# Shaping a minibinder against a Uma2 family endonuclease

The target was a Uma2 family endonuclease from Phaeodactylibacter, and the sequence used may be a single domain of it. The site lay near its N-terminus, spanning the opening loop, a short helix and the strands and loops that follow. Every structure here was computed, and every verdict on binding is a prediction from a modeled interface rather than a measurement.

Target sequence: MTTVSFPDYLALDEQAPERLEFYNGEVYALAGGSLHHGIICGNIFAELRSALTKGTNDCQAFNSEVRIHIQAINTYVYPDASIACPPLNTVSEPAEAIANPILIAEVLSPSTESYDRGGKFHRYRQLDSLQEYVLIDSQSYTVEVYRRKGDLWQIVVFSGLEQEVALGAINGSLSMEAIYSGVEL

Starting binder, 70 residues: GITPETMKRILKAMISQLERNGKNPKAAAPVVKIGIKFLKKAEKKGEITEEEAKEIIDLIDRLMDLMRRQ

Predicted starting complex, target first:
Amino acid sequence: MTTVSFPDYLALDEQAPERLEFYNGEVYALAGGSLHHGIICGNIFAELRSALTKGTNDCQAFNSEVRIHIQAINTYVYPDASIACPPLNTVSEPAEAIANPILIAEVLSPSTESYDRGGKFHRYRQLDSLQEYVLIDSQSYTVEVYRRKGDLWQIVVFSGLEQEVALGAINGSLSMEAIYSGVEL
Amino acid sequence: GITPETMKRILKAMISQLERNGKNPKAAAPVVKIGIKFLKKAEKKGEITEEEAKEIIDLIDRLMDLMRRQ
């Protein structure tokens, strides 16, 4: 069985026009996003940072340029946004990544909807640090939050621009109106 | 940079990945693009033998064939 070595993955990721994810010797390209996807990604990052600034924690928000390491399954991914809190578990070898996010956010697109809802969640739940997984639809005013409750996960759905998305992991909330600012669906 | 030996290794691994898991051809497209770009640069600079270039072309063609079958 021939797999991609991690050094070879890094060489590919440095030269590829799009980010590549590493899943235990297999390599997958991230799909390009639509204009709406890009606007929502920017809004989410800004709103997460704003929510953290208003709180009393020292947590940090990261955009899609920051690699997350899921050690249990030898996997490296680039979520649309993530949050990690001190002490940051940073992996500098074999590649720089954050290993202890408390929150991951993904903006859905038509090409990724099934995988992001099921496949990615099964991988992300391997992170012992993860408390909330946030799915933002780019085709409707809908946000789903998967919340860790001990060994179980609760799913809460928010629909409509008038709602506030409570994020217990950071003791904050995001306005649906702010998430979709500049996007008319 | 990527050497001819590294490029061959990467292409063989991606072919193996698609043979094992034909449902996800997305990863192969950037590798094909990188491989083609690699060949153009290496041939211009004389940094690749005819045998190495032939091997890499054959691997790229095989990988593209697998992608099209998905």

The binder's first helix lay along the target's Met1 to Val4, Asp8, Leu12, Glu26 and Val27. Its second helix met Leu12, Gln15, Ala16, Glu18 and Val27 to Ala29. A script chose the substitutions, each time starting from the best design so far, the incumbent.

## The turn and the second helix

The first design combined N21D, N24L and K26E. The binder's Asn21 had grazed the target's Glu26 and Tyr28, Asn24 had rested on Tyr28, and Lys26 had brushed Ala29. It ranked far lower than the start, with no reliable bound pose. Adding acids near the target's Glu26 and Glu18 may have caused repulsion, though no single substitution could be blamed.

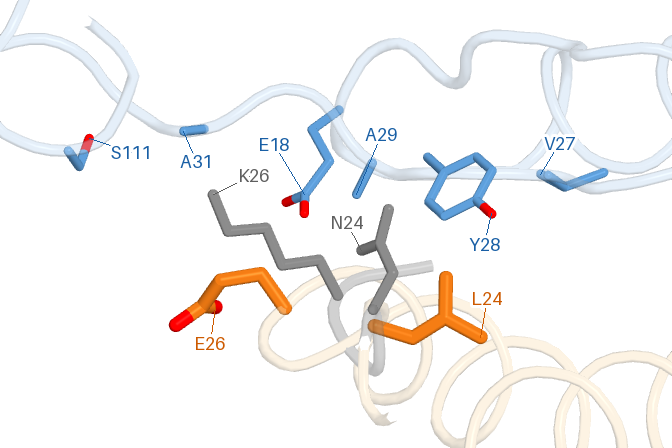
K26E and N24L near the target's Glu18, Tyr28 and Ala29, with old side chains in gray, new ones in orange and target residues in blue. Throughout, dashed lines are the polar contacts of just the one model drawn; only those that persist from model to model count as bonds in the text.

Next came K26R, at the lysine brushing the target's Ala29, and I34Y, at an isoleucine packed against its Gln15 and Ala16. Predicted affinity rose, making this the incumbent. Arg26 hydrogen-bonded to the target's Ala29 backbone and lay against Ala29 and Ala31, while Tyr34 kept only Gln15. The binder's Pro30 also gained the target's Pro17. Arginine's reach and hydrogen-bond donors plausibly helped, but the substitutions were not tested apart.

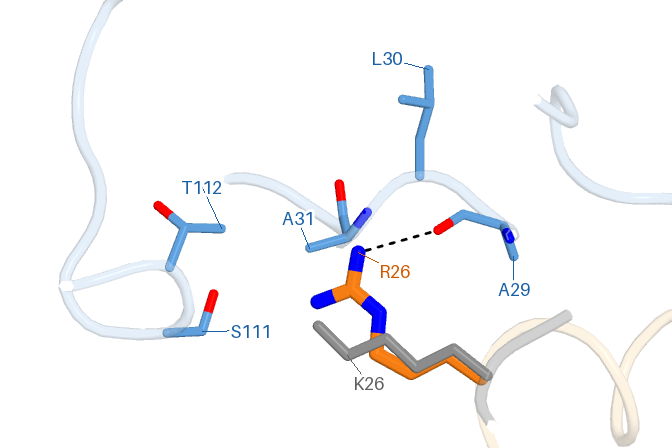
K26R beside the target's Ala29, Leu30 and Ala31.

V31S replaced a binder valine that sat on the target's Leu12. The design ranked lower. Serine hardly reached the leucine, and was probably too small and polar to cover it.

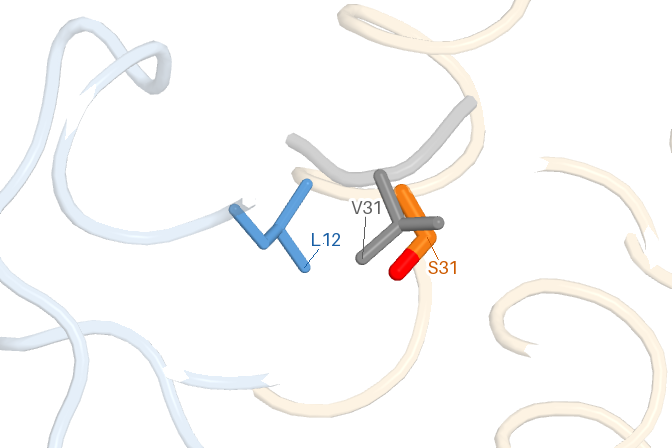
V31S beside the target's Leu12.

## Polar contacts and the edges of the site

R9A and N21D were tried together. The binder's Arg9 had formed a salt bridge with the target's Asp8, and in the incumbent Asn21 hydrogen-bonded to Glu26 and Tyr28. Predicted affinity fell sharply, and the model could not place the binder with confidence. Losing the salt bridge, setting an acid beside the target's Glu26, or both could have been responsible.

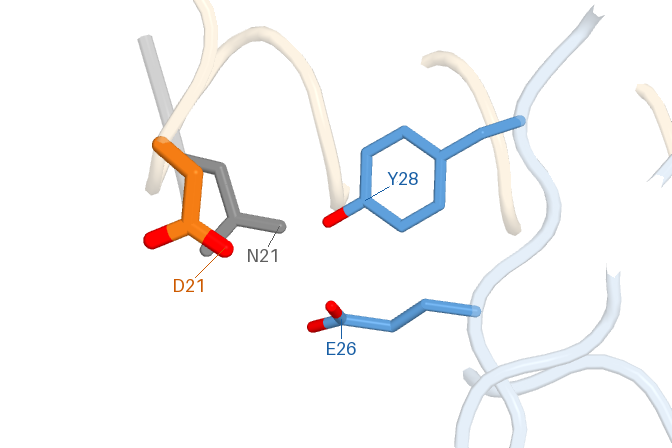
N21D beside the target's Glu26 and Tyr28.

Another design joined I2P, N24D and R26V. The binder's Ile2 had packed against the target's Ala11 and Gln15, Asn24 against Tyr28, and Arg26 against Ala29 and Ala31. It ranked below the incumbent. Pro2 made no lasting contact, Asp24 stayed on Tyr28, and Val26 only skimmed Ala29, without the backbone hydrogen bond. The binder's Pro30 traded the target's Pro17 for Leu20, and Tyr34 gained Leu12, apparently too little to compensate.

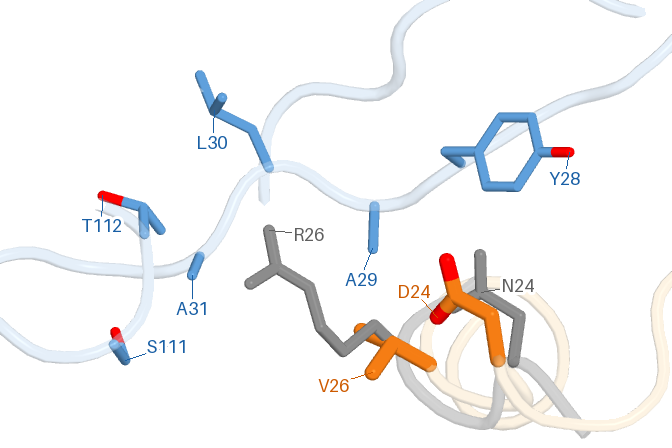
R26V and N24D near the target's Tyr28, Ala29 and Ala31.

I2M alone changed the binder isoleucine lying on the target's Ala11 and Gln15. Predicted affinity held about steady, so the incumbent stayed. Methionine kept Ala11 but not Gln15, suggesting some tolerance for another nonpolar side chain here.

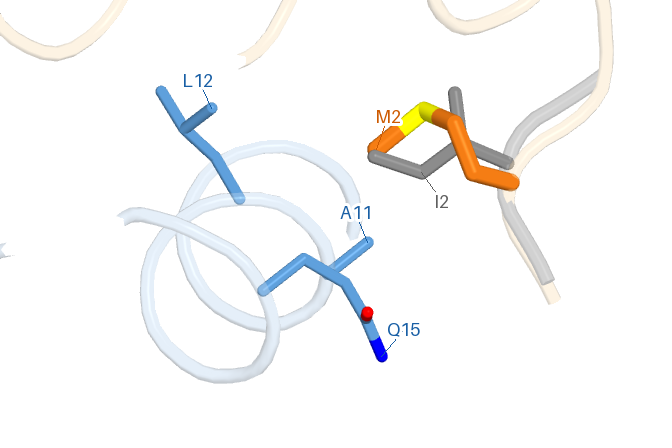
I2M near the target's Ala11, Leu12 and Gln15.

I10A, R20F and K33R followed. The binder's Ile10 had packed on the target's Asp8 and Leu12, while Lys33 had just brushed Pro17. Arg20 had lain on Met1, hydrogen-bonded to the Thr2 backbone and formed a salt bridge with Glu26. The design ranked much lower and had no dependable pose. Alanine offers less surface than isoleucine, and phenylalanine lacks arginine's polar chemistry, so either could have hurt.

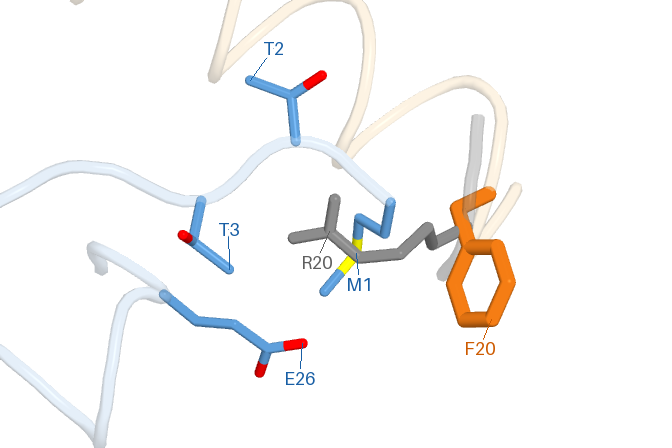
R20F among the target's Met1, Thr2, Thr3 and Glu26.

The next design carried K12E, N24M and R26I. The binder's Lys12 had grazed the target's Thr2, Asn24 had touched Tyr28, and Arg26 had held the Ala29 backbone. Predicted affinity fell. Glu12 and Met24 kept much the same contacts, but Ile26 settled on Tyr28 instead, and the binder's Pro30 lost the target's Pro17. Giving up the arginine was the likeliest cost, though it was not isolated.

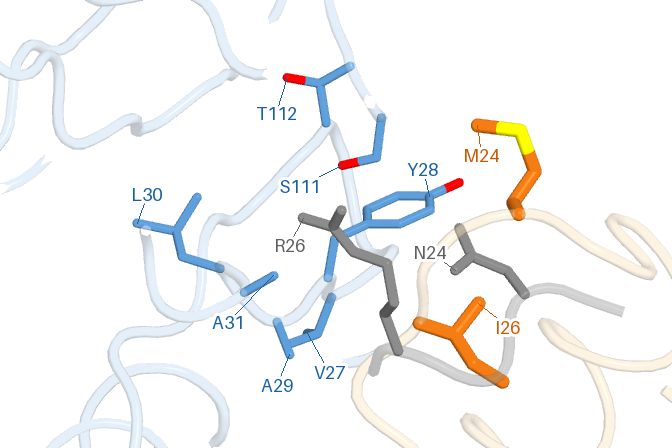
R26I and N24M near the target's Val27, Tyr28 and Ala29.

R20M and R26L exchanged the binder arginines that engaged the target's Met1, Thr2 and Glu26 and its Ala29 and Ala31, respectively. The result ranked far lower. Met20 kept only the packing on Met1, Leu26 scarcely met the alanines, and the binder's Asn21 lost its hydrogen bond to Tyr28. Nonpolar side chains seemed poor replacements where the target offered backbone carbonyls and an acid.

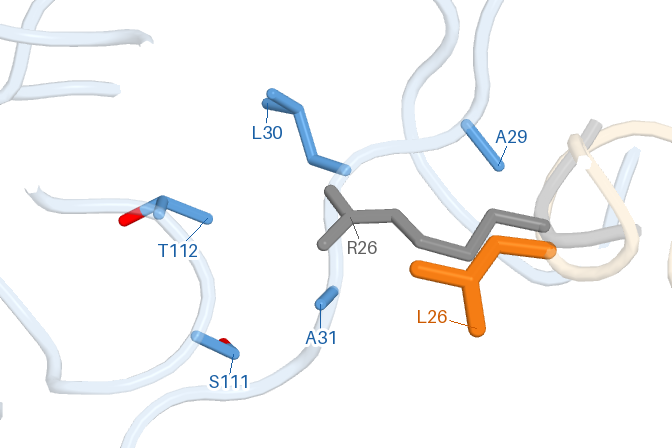
R26L beside the target's Ala29, Leu30 and Ala31.

## Around the target's helix and the neighboring strand

Y34G removed the binder tyrosine's ring from the target's Gln15. Predicted affinity dropped. Glycine made only glancing contact there, although the binder's Pro30 picked up the target's Leu20. Lost packing probably mattered, as might glycine's tendency to loosen helices.

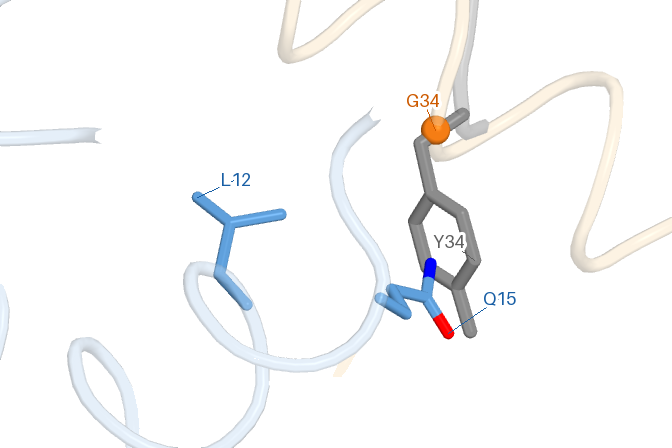
Y34G near the target's Leu12 and Gln15.

Y34V put valine in place of the same tyrosine on the target's Gln15. This ranked higher and became the incumbent. Val34 nestled against Leu12, Gln15 and Ala16, and the binder's Pro30 again gained the target's Leu20. A compact, branched side chain apparently fitted this patch more closely than a large ring.

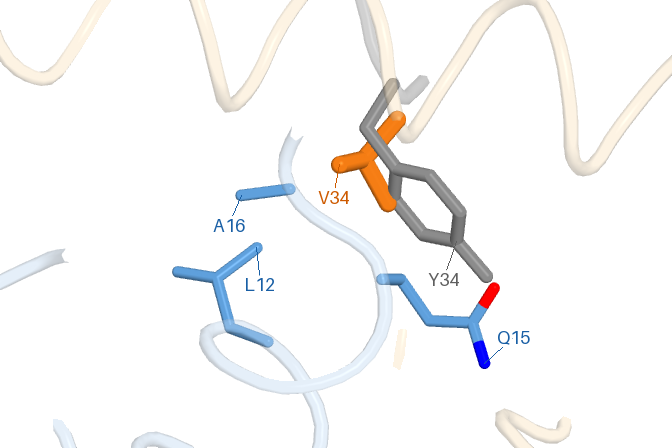
Y34V against the target's Leu12, Gln15 and Ala16.

R9Y and V34N altered the binder arginine paired with the target's Asp8 and the valine covering Leu12, Gln15 and Ala16. Predicted affinity fell steeply, and no trustworthy complex emerged. Tyrosine cannot form the salt bridge, and asparagine likely suited the largely nonpolar patch poorly, but their shares were unknown.

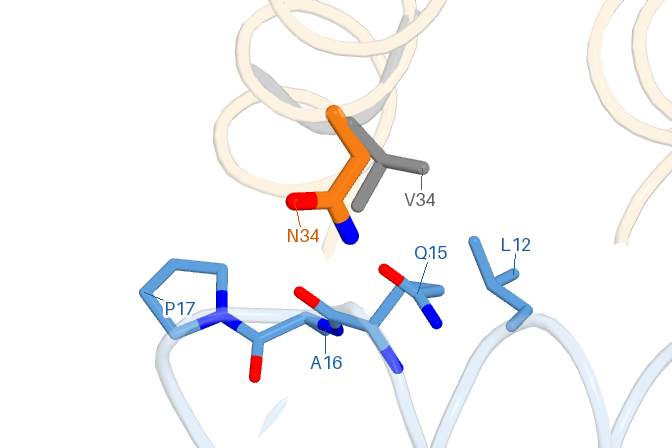
V34N, laid onto the earlier design's pose, near the target's Leu12, Gln15, Ala16 and Pro17.

Q17N came with V31L. The binder's Gln17 had packed on the target's Glu26 and hydrogen-bonded to the Val27 backbone, and Val31 had sat on Leu12. Far lower in rank, this design also lacked a convincing pose. Both changes preserve chemistry but alter reach: asparagine may have fallen short of the strand, or leucine may have crowded Leu12.

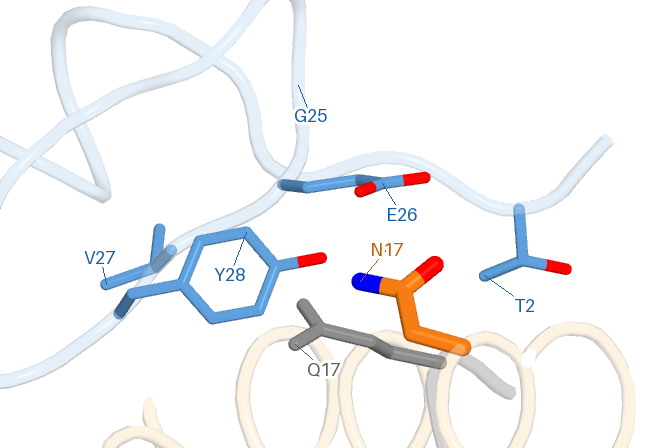
Q17N near the target's Thr2, Glu26, Val27 and Tyr28.

V34A trimmed the binder valine resting on the target's Leu12, Gln15 and Ala16. It ranked lower. Alanine merely brushed Leu12, and a new contact between the binder's Lys33 and the target's Pro17 did not make up the difference. Since alanine favors helices, missing bulk was the likelier explanation.

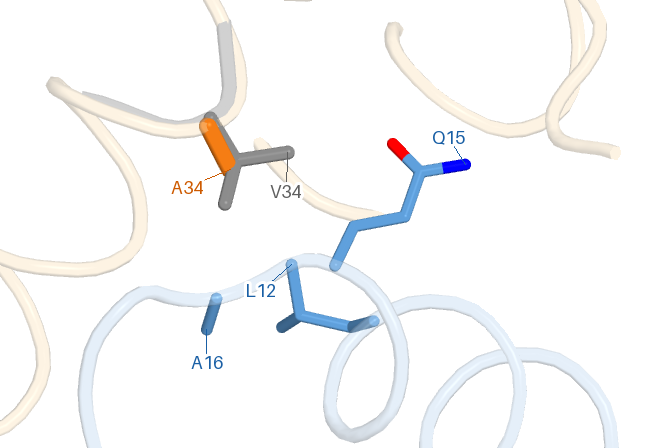
V34A near the target's Leu12, Gln15 and Ala16.

## The target's strand and flanking loops

N21H, K23S and P25N reworked the binder's turn. Asn21 had hydrogen-bonded to the target's Tyr28, while Lys23 and Pro25 had no consistent partners. Predicted affinity rose, and all three were carried forward. His21 packed against the target's Glu26 and hydrogen-bonded to it, Asn25 lay on Tyr28, and Ser23 stayed clear. Fuller coverage of the strand may explain the gain, though no one substitution could be credited.

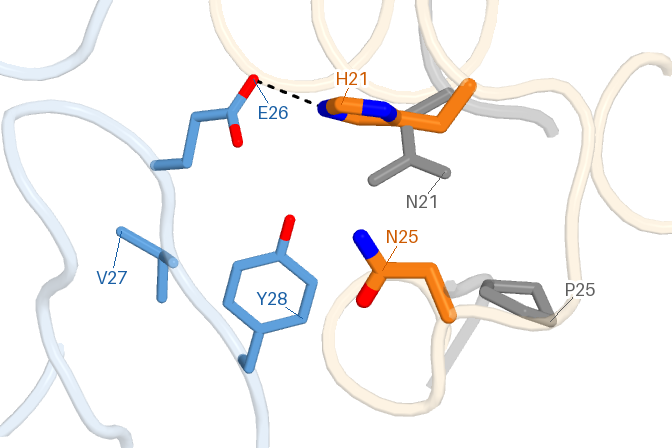
N21H and P25N beside the target's Glu26, Val27 and Tyr28.

Q17R, L18V and P30I were then combined. The binder's Gln17 had engaged the target's Glu26 and Val27 backbone, Leu18 had no regular target contact, and Pro30 had packed on Pro17, Glu18 and Leu20. The design ranked far lower. Arg17 gained a salt bridge to Glu26 and packing on Tyr28 but lacked the Val27 hydrogen bond. Val18 stayed out of contact, Ile30 swapped Pro17 for Ala16, and the binder's Arg26 reached the target's Glu18 and Ala29. Meanwhile the binder's Ser16 and Arg20 lost their bonds to the target's Thr2 backbone, and Ala13 left Val4. The new salt bridges apparently could not offset a dislodged first helix.

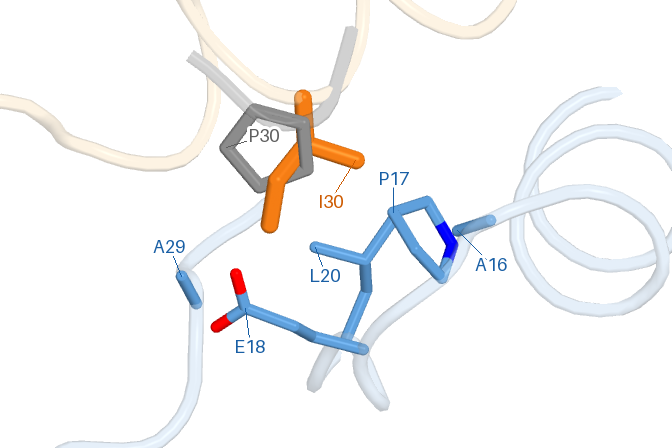
P30I among the target's Ala16, Pro17, Glu18, Leu20 and Ala29.

## The whole interface

The best design differed from the start by N21H, K23S, P25N, K26R and I34V. It ranked far higher than the start, with a confidently modeled interface.

Final sequence: GITPETMKRILKAMISQLERHGSNNRAAAPVVKVGIKFLKKAEKKGEITEEEAKEIIDLIDRLMDLMRRQ

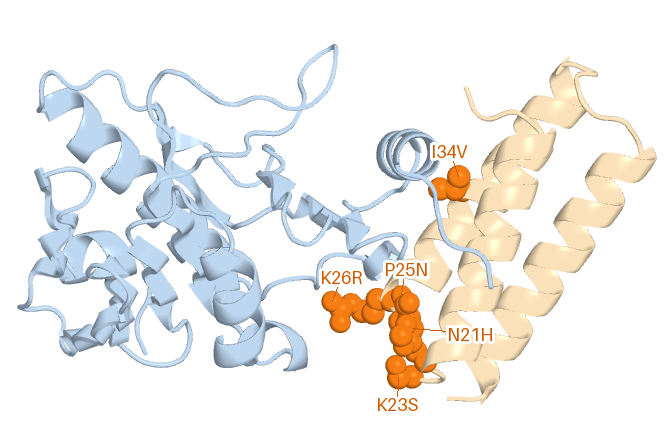
The final complex, with the target pale blue, the binder pale orange and side chains that differ from the start as orange spheres.

The predictions favored compact nonpolar packing around the target's Leu12, supplied by the binder's Ile10, Val31 and Val34, with Pro30 covering the nearby Pro17, Glu18 and Leu20. The clearest evidence came from single substitutions: valine outranked serine at binder position 31, and tyrosine, alanine and glycine at 34. Position 2 accepted isoleucine or methionine.

Elsewhere they favored hydrogen-bond donors with the right reach, although this evidence came from combined substitutions. The binder's Arg9 paired with the target's Asp8, Arg20 and His21 met Glu26, Ser16 and Arg20 held the Thr2 backbone, and Gln17 held that of Val27. Ala27 and Asn25 covered the target's Tyr28. Arginine was also favored at binder position 26, though in the final model it only packed on Ala31.

The changes to avoid, going by these predictions, were an acid at binder position 21, nonpolar replacements for the interface arginines, very small or polar side chains at 31 and 34, and new salt bridges gained at the expense of hydrogen bonds to the target's backbone.